Designing a nanobody against ribonuclease VapC

One face of the bacterial ribonuclease VapC poses a mixed chemical problem. Its helices display greasy leucine, isoleucine and phenylalanine side chains among arginines, aspartates and other polar groups. A binder has to displace water from this surface without leaving buried charges or hydrogen-bonding groups short of partners.

The target sequence is: MKYMDASALVPLIVAEPGSRLAQAWLLEDDHVVTWAWTRTEITSAIERRAREGALTRRQRRTVLDRLRSFAAGWDEVIDVLSVRARANAVLARHPLRAADAGQLGAALLVNEQLSDPLVFLCLDQRLSDAAEREGLGVADTGD

The starting nanobody is: QVQLQESGGGLVQAGGSLRLSCAASGNSISDYVMGWYRQAPGKEREFVAAIFFGDTTYYADSVKGRFTISRDNAKNTVYLQMNSLKPEDTAVYYCASILGRYWGQGTQVTVSS

Co-folded model of the target and the binder:
């Protein structure tokens, strides 16, 4: 089981830099956990690409259908108030955006129920560093 | 939802070739990351191959260079071409949608020495 942030999931759906790394992560362990807002963040990323002309109308529809199929297979943290409490705490400790704090807060909530550190996967080094400082496992992508 | 049916398994001599097919009904396989897994008697299920969106492929080290995953979206079918087969390739082979949790019933492949 691993937590995947929106930045780790977007490359699986839309071909872009980081796709090969995200694919390898998925194949190592396909028991994926994320949280309720992650799908909205991914939708935002898709719609932005469409507005900027990086996706045609047909490609946008295809990618949204892929997101639907993919999301049906992952597990979601849905206890938004518990995630918010942890997100607020990590914002006091780390220079994160609110969306990143939500991801980290959700992962910390899940981690509390585990014997070993939950692995947190994302493509943002600042968020990965914060996750490690909070006691989560992270991918070794080199220094 | 999707239903998956494997075919093309059988008995083959070492060094031989076999092509497995995975026919899907329901949703299009173009909406899923598709893969093959195998399970030998008394062993855990193991990953064999996957095909991602844009037809990027991945293989387990034990089958690289010998097996090829492909798909035909018009036929809603995934294939596994298995060449240079070895006795250790003997297993039940399963087609699956990665993350989608859809599995075929499996097809037996037996490689005799």
């Amino acid at each position: 089981m691993k937590y995947m942030d929106a930045s780790a999931l977007v490359p699986l759906i839309v071909a872009e830099p980081g796709s090969r790394l995200a694919q390898a992560w998925l194949l190592e362990d396909d028991h994926v956990v994320t949280w309720a807002w992650t799908r909205t963040e991914i939708t935002s990323a898709i719609e932005r690409r469409a507005r900027e002309g990086a996706l045609t109308r047909r490609q946008r529809r295809t990618v949204l259908d892929r997101l639907r199929s993919f999301a049906a297979g992952w597990d979601e943290v849905i206890d938004v108030l518990s995630v918010r409490a942890r997100a607020n705490a990590v914002l006091a400790r780390h220079p994160l955006r609110a969306a990143d704090a939500g991801q980290l807060g959700a992962a910390l909530l899940v981690n509390e129920q585990l014997s070993d550190p939950l692995v947190f996967l994302c493509l943002d080094q600042r968020l990965s560093d914060a996750a490690e400082r909070e006691g989560l496992g992270v991918a070794d992508t080199g220094d | 939802q999707v239903q998956l049916q494997e075919s093309g398994g059988g008995l083959v001599q070492a060094g031989g070739s076999l092509r497995l097919s995975c026919a899907a009904s329901g949703n299009s396989i173009s909406d899923y990351v598709m893969g093959w897994y195998r399970q030998a008697p008394g062993k855990e299920r193991e990953f064999v191959a996957a095909i991602f969106f844009g037809d990027t492929t991945y293989y387990a080290d034990s089958v690289k260079g010998r097996f090829t995953i492909s798909r035909d979206n018009a036929k809603n079918t995934v294939y596994l071409q298995m060449n240079s087969l070895k006795p250790e390739d003997t297993a039940v082979y399963y087609c699956a949608s990665i993350l989608g949790r859809y599995w075929g019933q499996g097809t037996q492949v037996t490689v005799s020495s």

All structures and outcomes here are computed predictions, and none has been measured at the bench. Numbering runs sequentially along each chain, with no antibody scheme. Each mutant is built on and compared with the working design, the best one so far.

What does p.Phe52Arg do in the binder's CDR2 loop? The mutant ranks far lower. Phe52 lies against the target's Gln23, Leu26 and Leu27, whereas the arginine version cannot be placed reliably. Burying a charge among leucines is probably too costly.

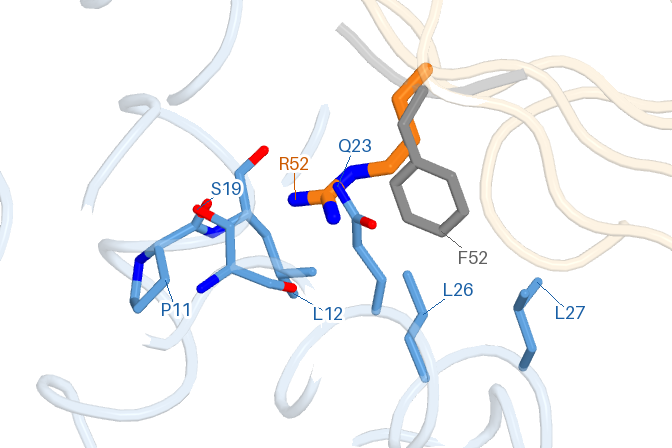
The p.Phe52Arg edit is overlaid on the earlier pose, with the old side chain gray, the new one orange and target residues, including Gln23, Leu26 and Leu27, blue. Here and below, any dashes link polar atoms that lie close in one sampled model; only those that persist from model to model count as bonds in the text.

How does p.Ala50Phe + p.Arg101His fare? It brings a large predicted loss. Beforehand, Ala50 only grazes target Leu27, as Arg101 in CDR3 does target Gly73; afterwards, the binding geometry is uncertain. Phenylalanine may crowd the interface, but the two effects cannot be separated.

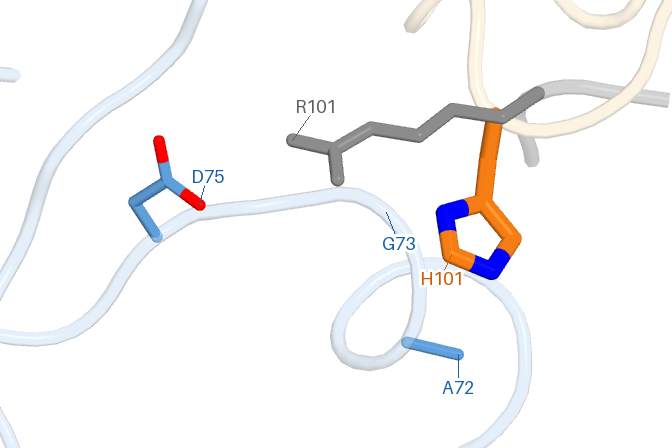
The p.Arg101His edit appears beside target Ala72, Gly73 and Asp75.

What about p.Tyr58Asp? It ranks far lower. Tyr58 hydrogen-bonds to the target backbone at Arg20 and covers Gln23 and Leu27. With aspartate no dependable complex emerges, plausibly because a short, charged side chain cannot replace a broad ring.

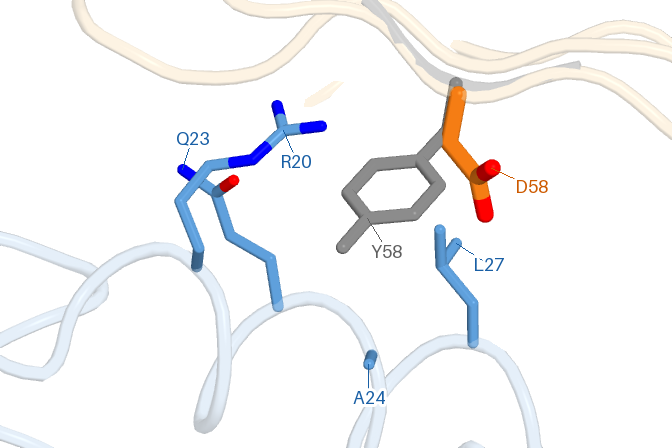
The p.Tyr58Asp edit is overlaid on the earlier pose near target Arg20, Gln23 and Leu27.

What follows from p.Arg101Gln? The ranking is essentially unchanged, so the starting design stays. Glutamine rests against target Gly73, which arginine only brushes. Binder Phe53 also gains contact with target Phe70, and binder Ile98 with target Leu27, yet these additions bring no clear benefit.

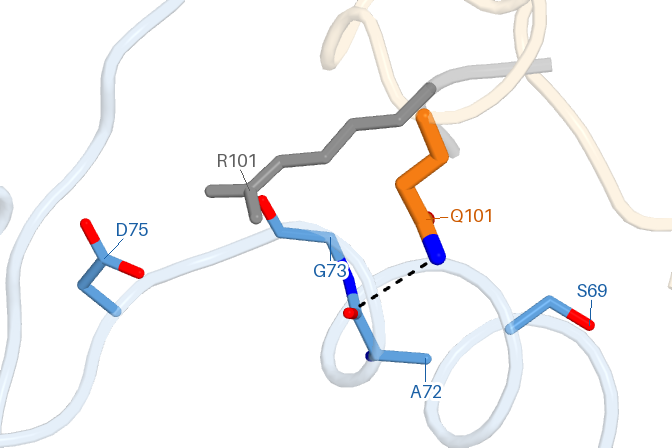
The p.Arg101Gln edit is shown with target Ser69, Ala72 and Gly73.

Where does p.Phe52Tyr land? It ranks far below the working design. Phenylalanine's contacts with target Gln23, Leu26 and Leu27 give way to an unresolved arrangement. Tyrosine adds only a hydroxyl, which suggests that this spot lacks either room or a polar partner for it.

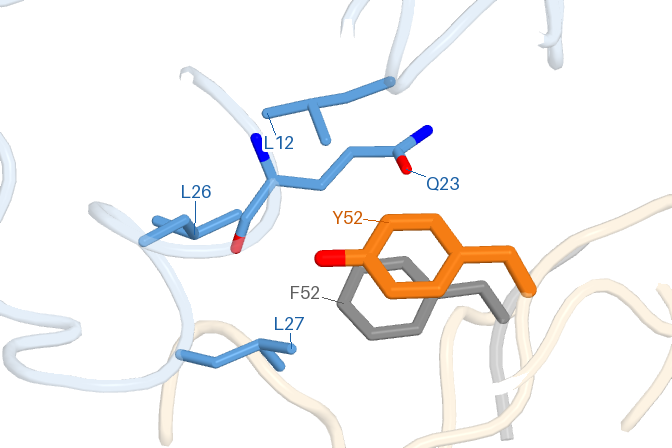
The p.Phe52Tyr edit sits among target Leu12, Gln23, Leu26 and Leu27.

What happens with p.Tyr58Trp + p.Leu99His? The pair gives a large predicted gain and becomes the working design. Trp58 trades tyrosine's backbone hydrogen bond for one to target Gln23, and its larger ring spreads across Arg20, Gln23, Ala24 and Leu27. In CDR3, Leu99 touches target Leu26, Asp30, Val32, Phe70 and Gly73, while histidine keeps only Phe70. Binder Val33 also loses target Phe70. The contacts point to tryptophan as the helpful edit, though this mutant alone cannot establish that.

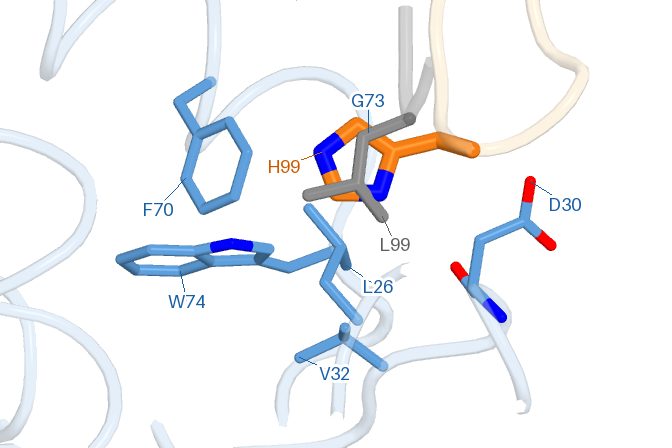
The p.Leu99His edit is shown with target Leu26, Val32 and Phe70.

How does the reversal p.His99Leu compare? It ranks higher and is carried forward. Leucine reaches beyond target Phe70 to Leu26, Val32 and Gly73, and its backbone hydrogen-bonds to Asp30. Binder Val33 and Phe53 pick up target Phe70, and the backbone of binder Asp31 bonds to target Ser69. Trp58 is now the only difference from the start, so it earns the credit for the earlier gain.

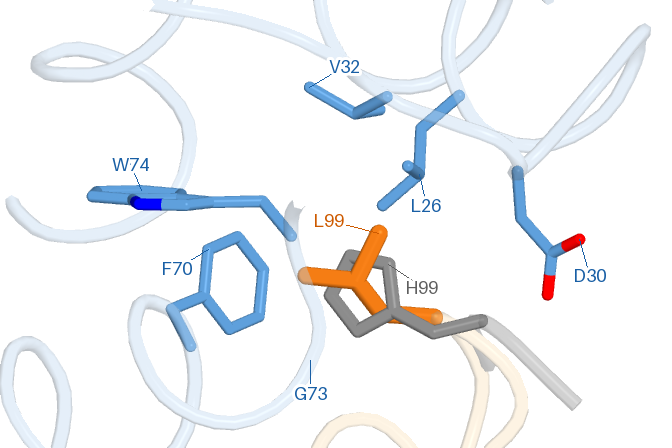
The p.His99Leu edit appears among target Leu26, Asp30, Val32 and Phe70.

What does p.Phe52Ser bring? The result is a large predicted loss. In the working design, Phe52 nestles among target Leu12, Gln23, Leu26 and Leu27. The serine mutant has no trustworthy placement, probably because a small polar group leaves those leucines uncovered.

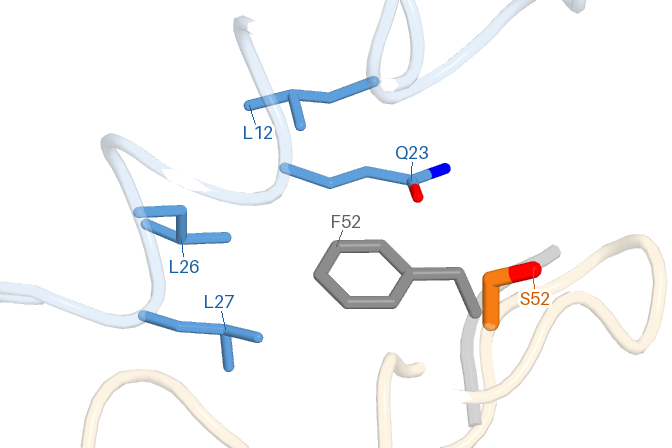
The p.Phe52Ser edit is overlaid on the earlier pose beside target Leu12, Leu26 and Leu27.

And p.Ala50Asn? This mutant ranks far lower. Alanine's methyl group now sits against target Leu27, and with asparagine the model settles on no clear complex. A tight, nonpolar space would explain this and fit the earlier pair containing Phe50.

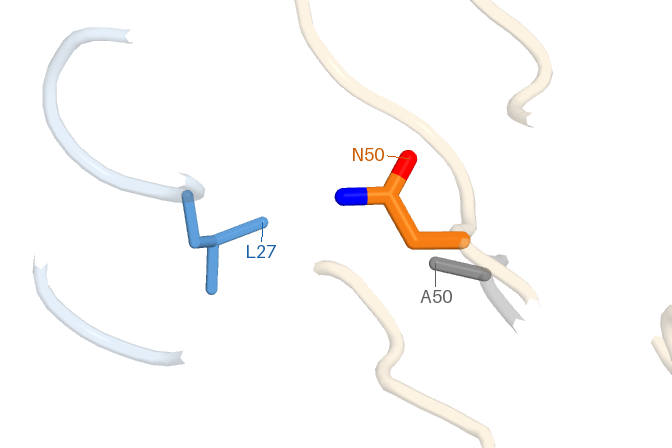
The p.Ala50Asn edit is shown next to target Leu27.

What is the effect of p.Leu99Gln? It is a predicted loss. Like histidine, glutamine retains only Phe70 from leucine's target contacts. Binder Val33 and Ala50 also lose target Phe70 and Leu27, respectively, although binder Arg101 gains target Ala72. A polar side chain seems poorly matched to this largely greasy patch.

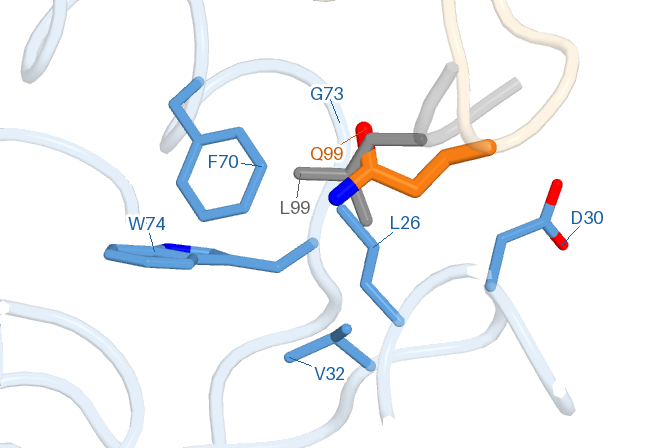
The p.Leu99Gln edit appears with target Leu26, Val32 and Phe70.

How does p.Phe52His + p.Phe53Arg turn out? It ranks far lower. The original rings cover neighboring ground, Phe52 on the target's leucine cluster and Phe53 on its Leu12, Arg66 and Phe70, but the mutant's contacts cannot be assigned. Added polarity and repulsion from target Arg66 are both plausible causes, and neither edit can be blamed alone.

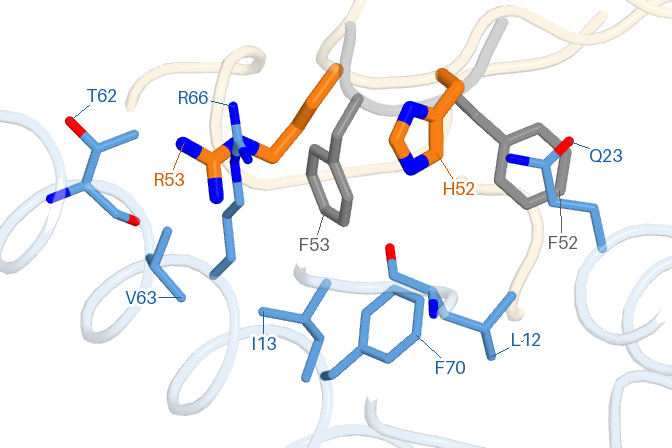
The p.Phe52His + p.Phe53Arg edits are overlaid on the earlier pose near target Leu12, Gln23, Arg66 and Phe70.

What comes of p.Trp58Leu? A large predicted loss follows. Tryptophan spans the target helix from Arg20 to Leu27 and hydrogen-bonds to Gln23, while leucine leaves the docking in doubt. Hydrophobicity alone apparently cannot replace a flat ring with a hydrogen-bond donor.

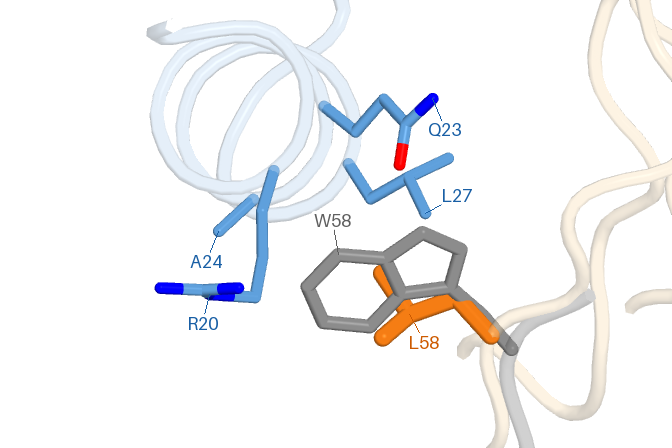
The p.Trp58Leu edit is shown against target Arg20, Gln23, Ala24 and Leu27.

Where does p.Phe52Ala rank? It falls far lower, with no reliable bound arrangement. Alanine is nonpolar but presumably too short to bridge target Leu12, Leu26 and Leu27 as phenylalanine does. Size appears to matter here alongside chemistry.

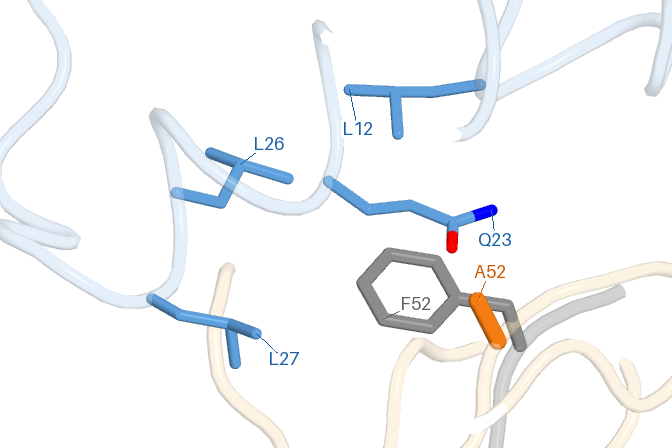
The p.Phe52Ala edit appears amid target Leu12, Gln23, Leu26 and Leu27.

What does p.Asp31Asn do in CDR1? It ranks about level and is not kept. Asp31 sits near the target's similarly negative Asp65 and makes a backbone hydrogen bond to Ser69. Asparagine removes the like-charge pairing and touches Asp65, but lacks that bond. The effects may cancel, or both may be minor.

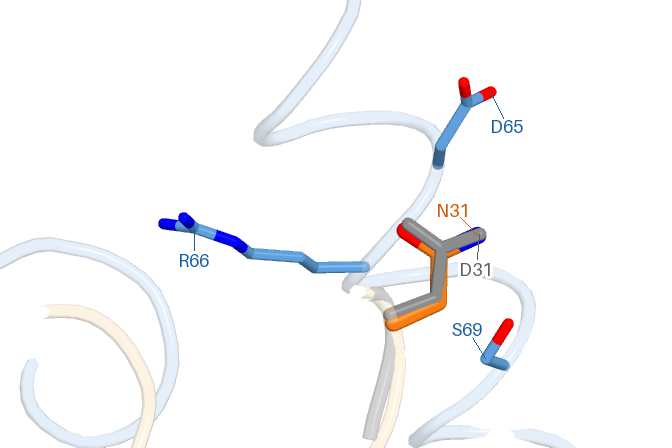
The p.Asp31Asn edit is shown near target Asp65, Arg66 and Ser69.

How does p.Gly100Asn fare in CDR3? It yields a predicted gain and joins the working design. Glycine makes no lasting target contact, whereas asparagine hydrogen-bonds to the backbone of target Ser69. Next door, binder Arg101 gains a salt bridge with target Asp30 and a hydrogen bond to its backbone, while binder Thr56 meets target Gln23. Asparagine may help by steadying the loop as well as through its own bond.

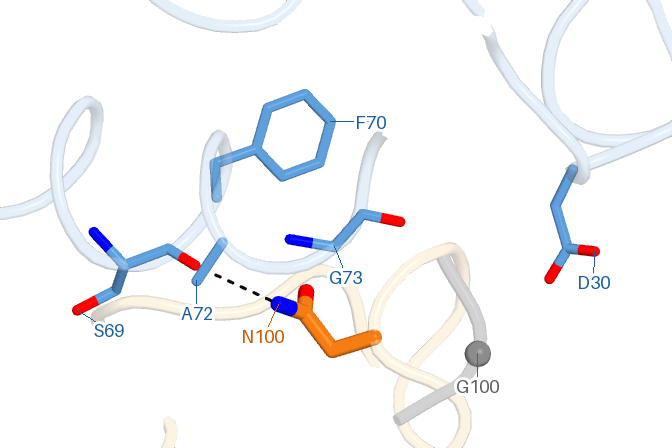
The p.Gly100Asn edit appears with target Asp30, Ser69 and Phe70.

What about the reversal p.Trp58Tyr? It ranks lower, so tryptophan stays. Both rings contact target Arg20, Gln23, Ala24 and Leu27, but tyrosine bonds to the Arg20 backbone instead of to Gln23. Tryptophan's edge could come from that different bond or from its greater area.

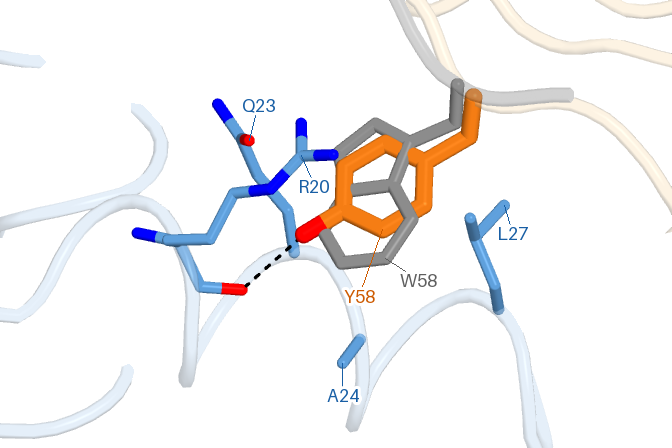
The p.Trp58Tyr edit lies alongside target Arg20, Gln23, Ala24 and Leu27.

What happens with p.Leu99Pro? The outcome is a predicted loss. Proline keeps target Phe70 and Gly73 but loses Leu26, Val32, Trp74 and the backbone bond to Asp30. Binder Asn100 and Arg101 lose their bonds to the target backbone, binder Thr56 leaves target Gln23, and binder Asp31 again approaches target Asp65. Proline's short ring and missing backbone NH probably disturb the whole loop.

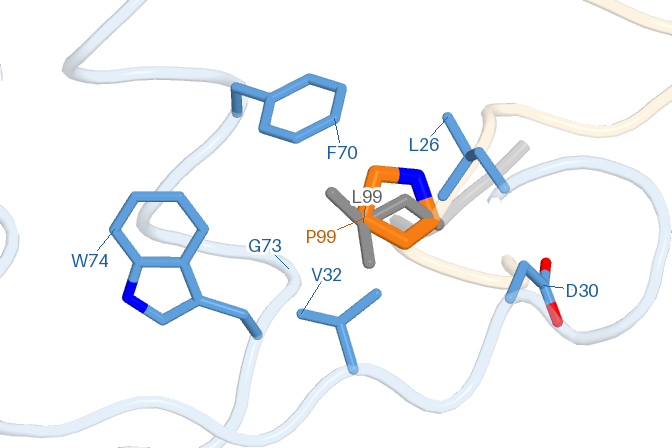
The p.Leu99Pro edit is shown with target Leu26, Asp30, Phe70 and Gly73.

The best design overall carries p.Tyr58Trp + p.Gly100Asn. It ranks far higher than the start, and its interface is predicted with confidence.

Its sequence is: QVQLQESGGGLVQAGGSLRLSCAASGNSISDYVMGWYRQAPGKEREFVAAIFFGDTTWYADSVKGRFTISRDNAKNTVYLQMNSLKPEDTAVYYCASILNRYWGQGTQVTVSS

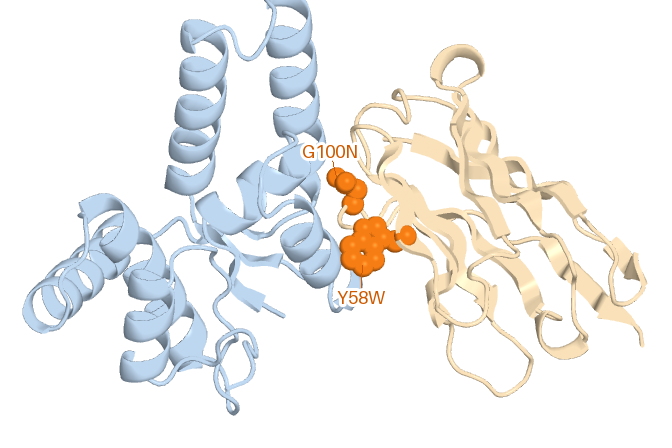
The final complex shows the target in pale blue and the binder in pale orange, with the Trp58 and Asn100 side chains as orange spheres.

For this target, the predictions favor a hydrophobic center with hydrogen bonds around its edge. In the binder's CDR2, they favor phenylalanine at 52 against the target's leucines, a small alanine at 50, and tryptophan at 58 along the helix, with tyrosine second best. Phe53 extends the cover to target Phe70, though it is never edited alone. In CDR3, they favor leucine at 99 for the patch around target Leu26, Val32 and Phe70, and asparagine at 100 to reach the target backbone. Binder positions 31 and 101 each tolerate a neutral amide, at least before Asn100 is added. The edits to avoid are those that shrink Phe52 or add polarity to it, enlarge Ala50, remove the aromatic ring at 58, or put a polar residue or proline at 99.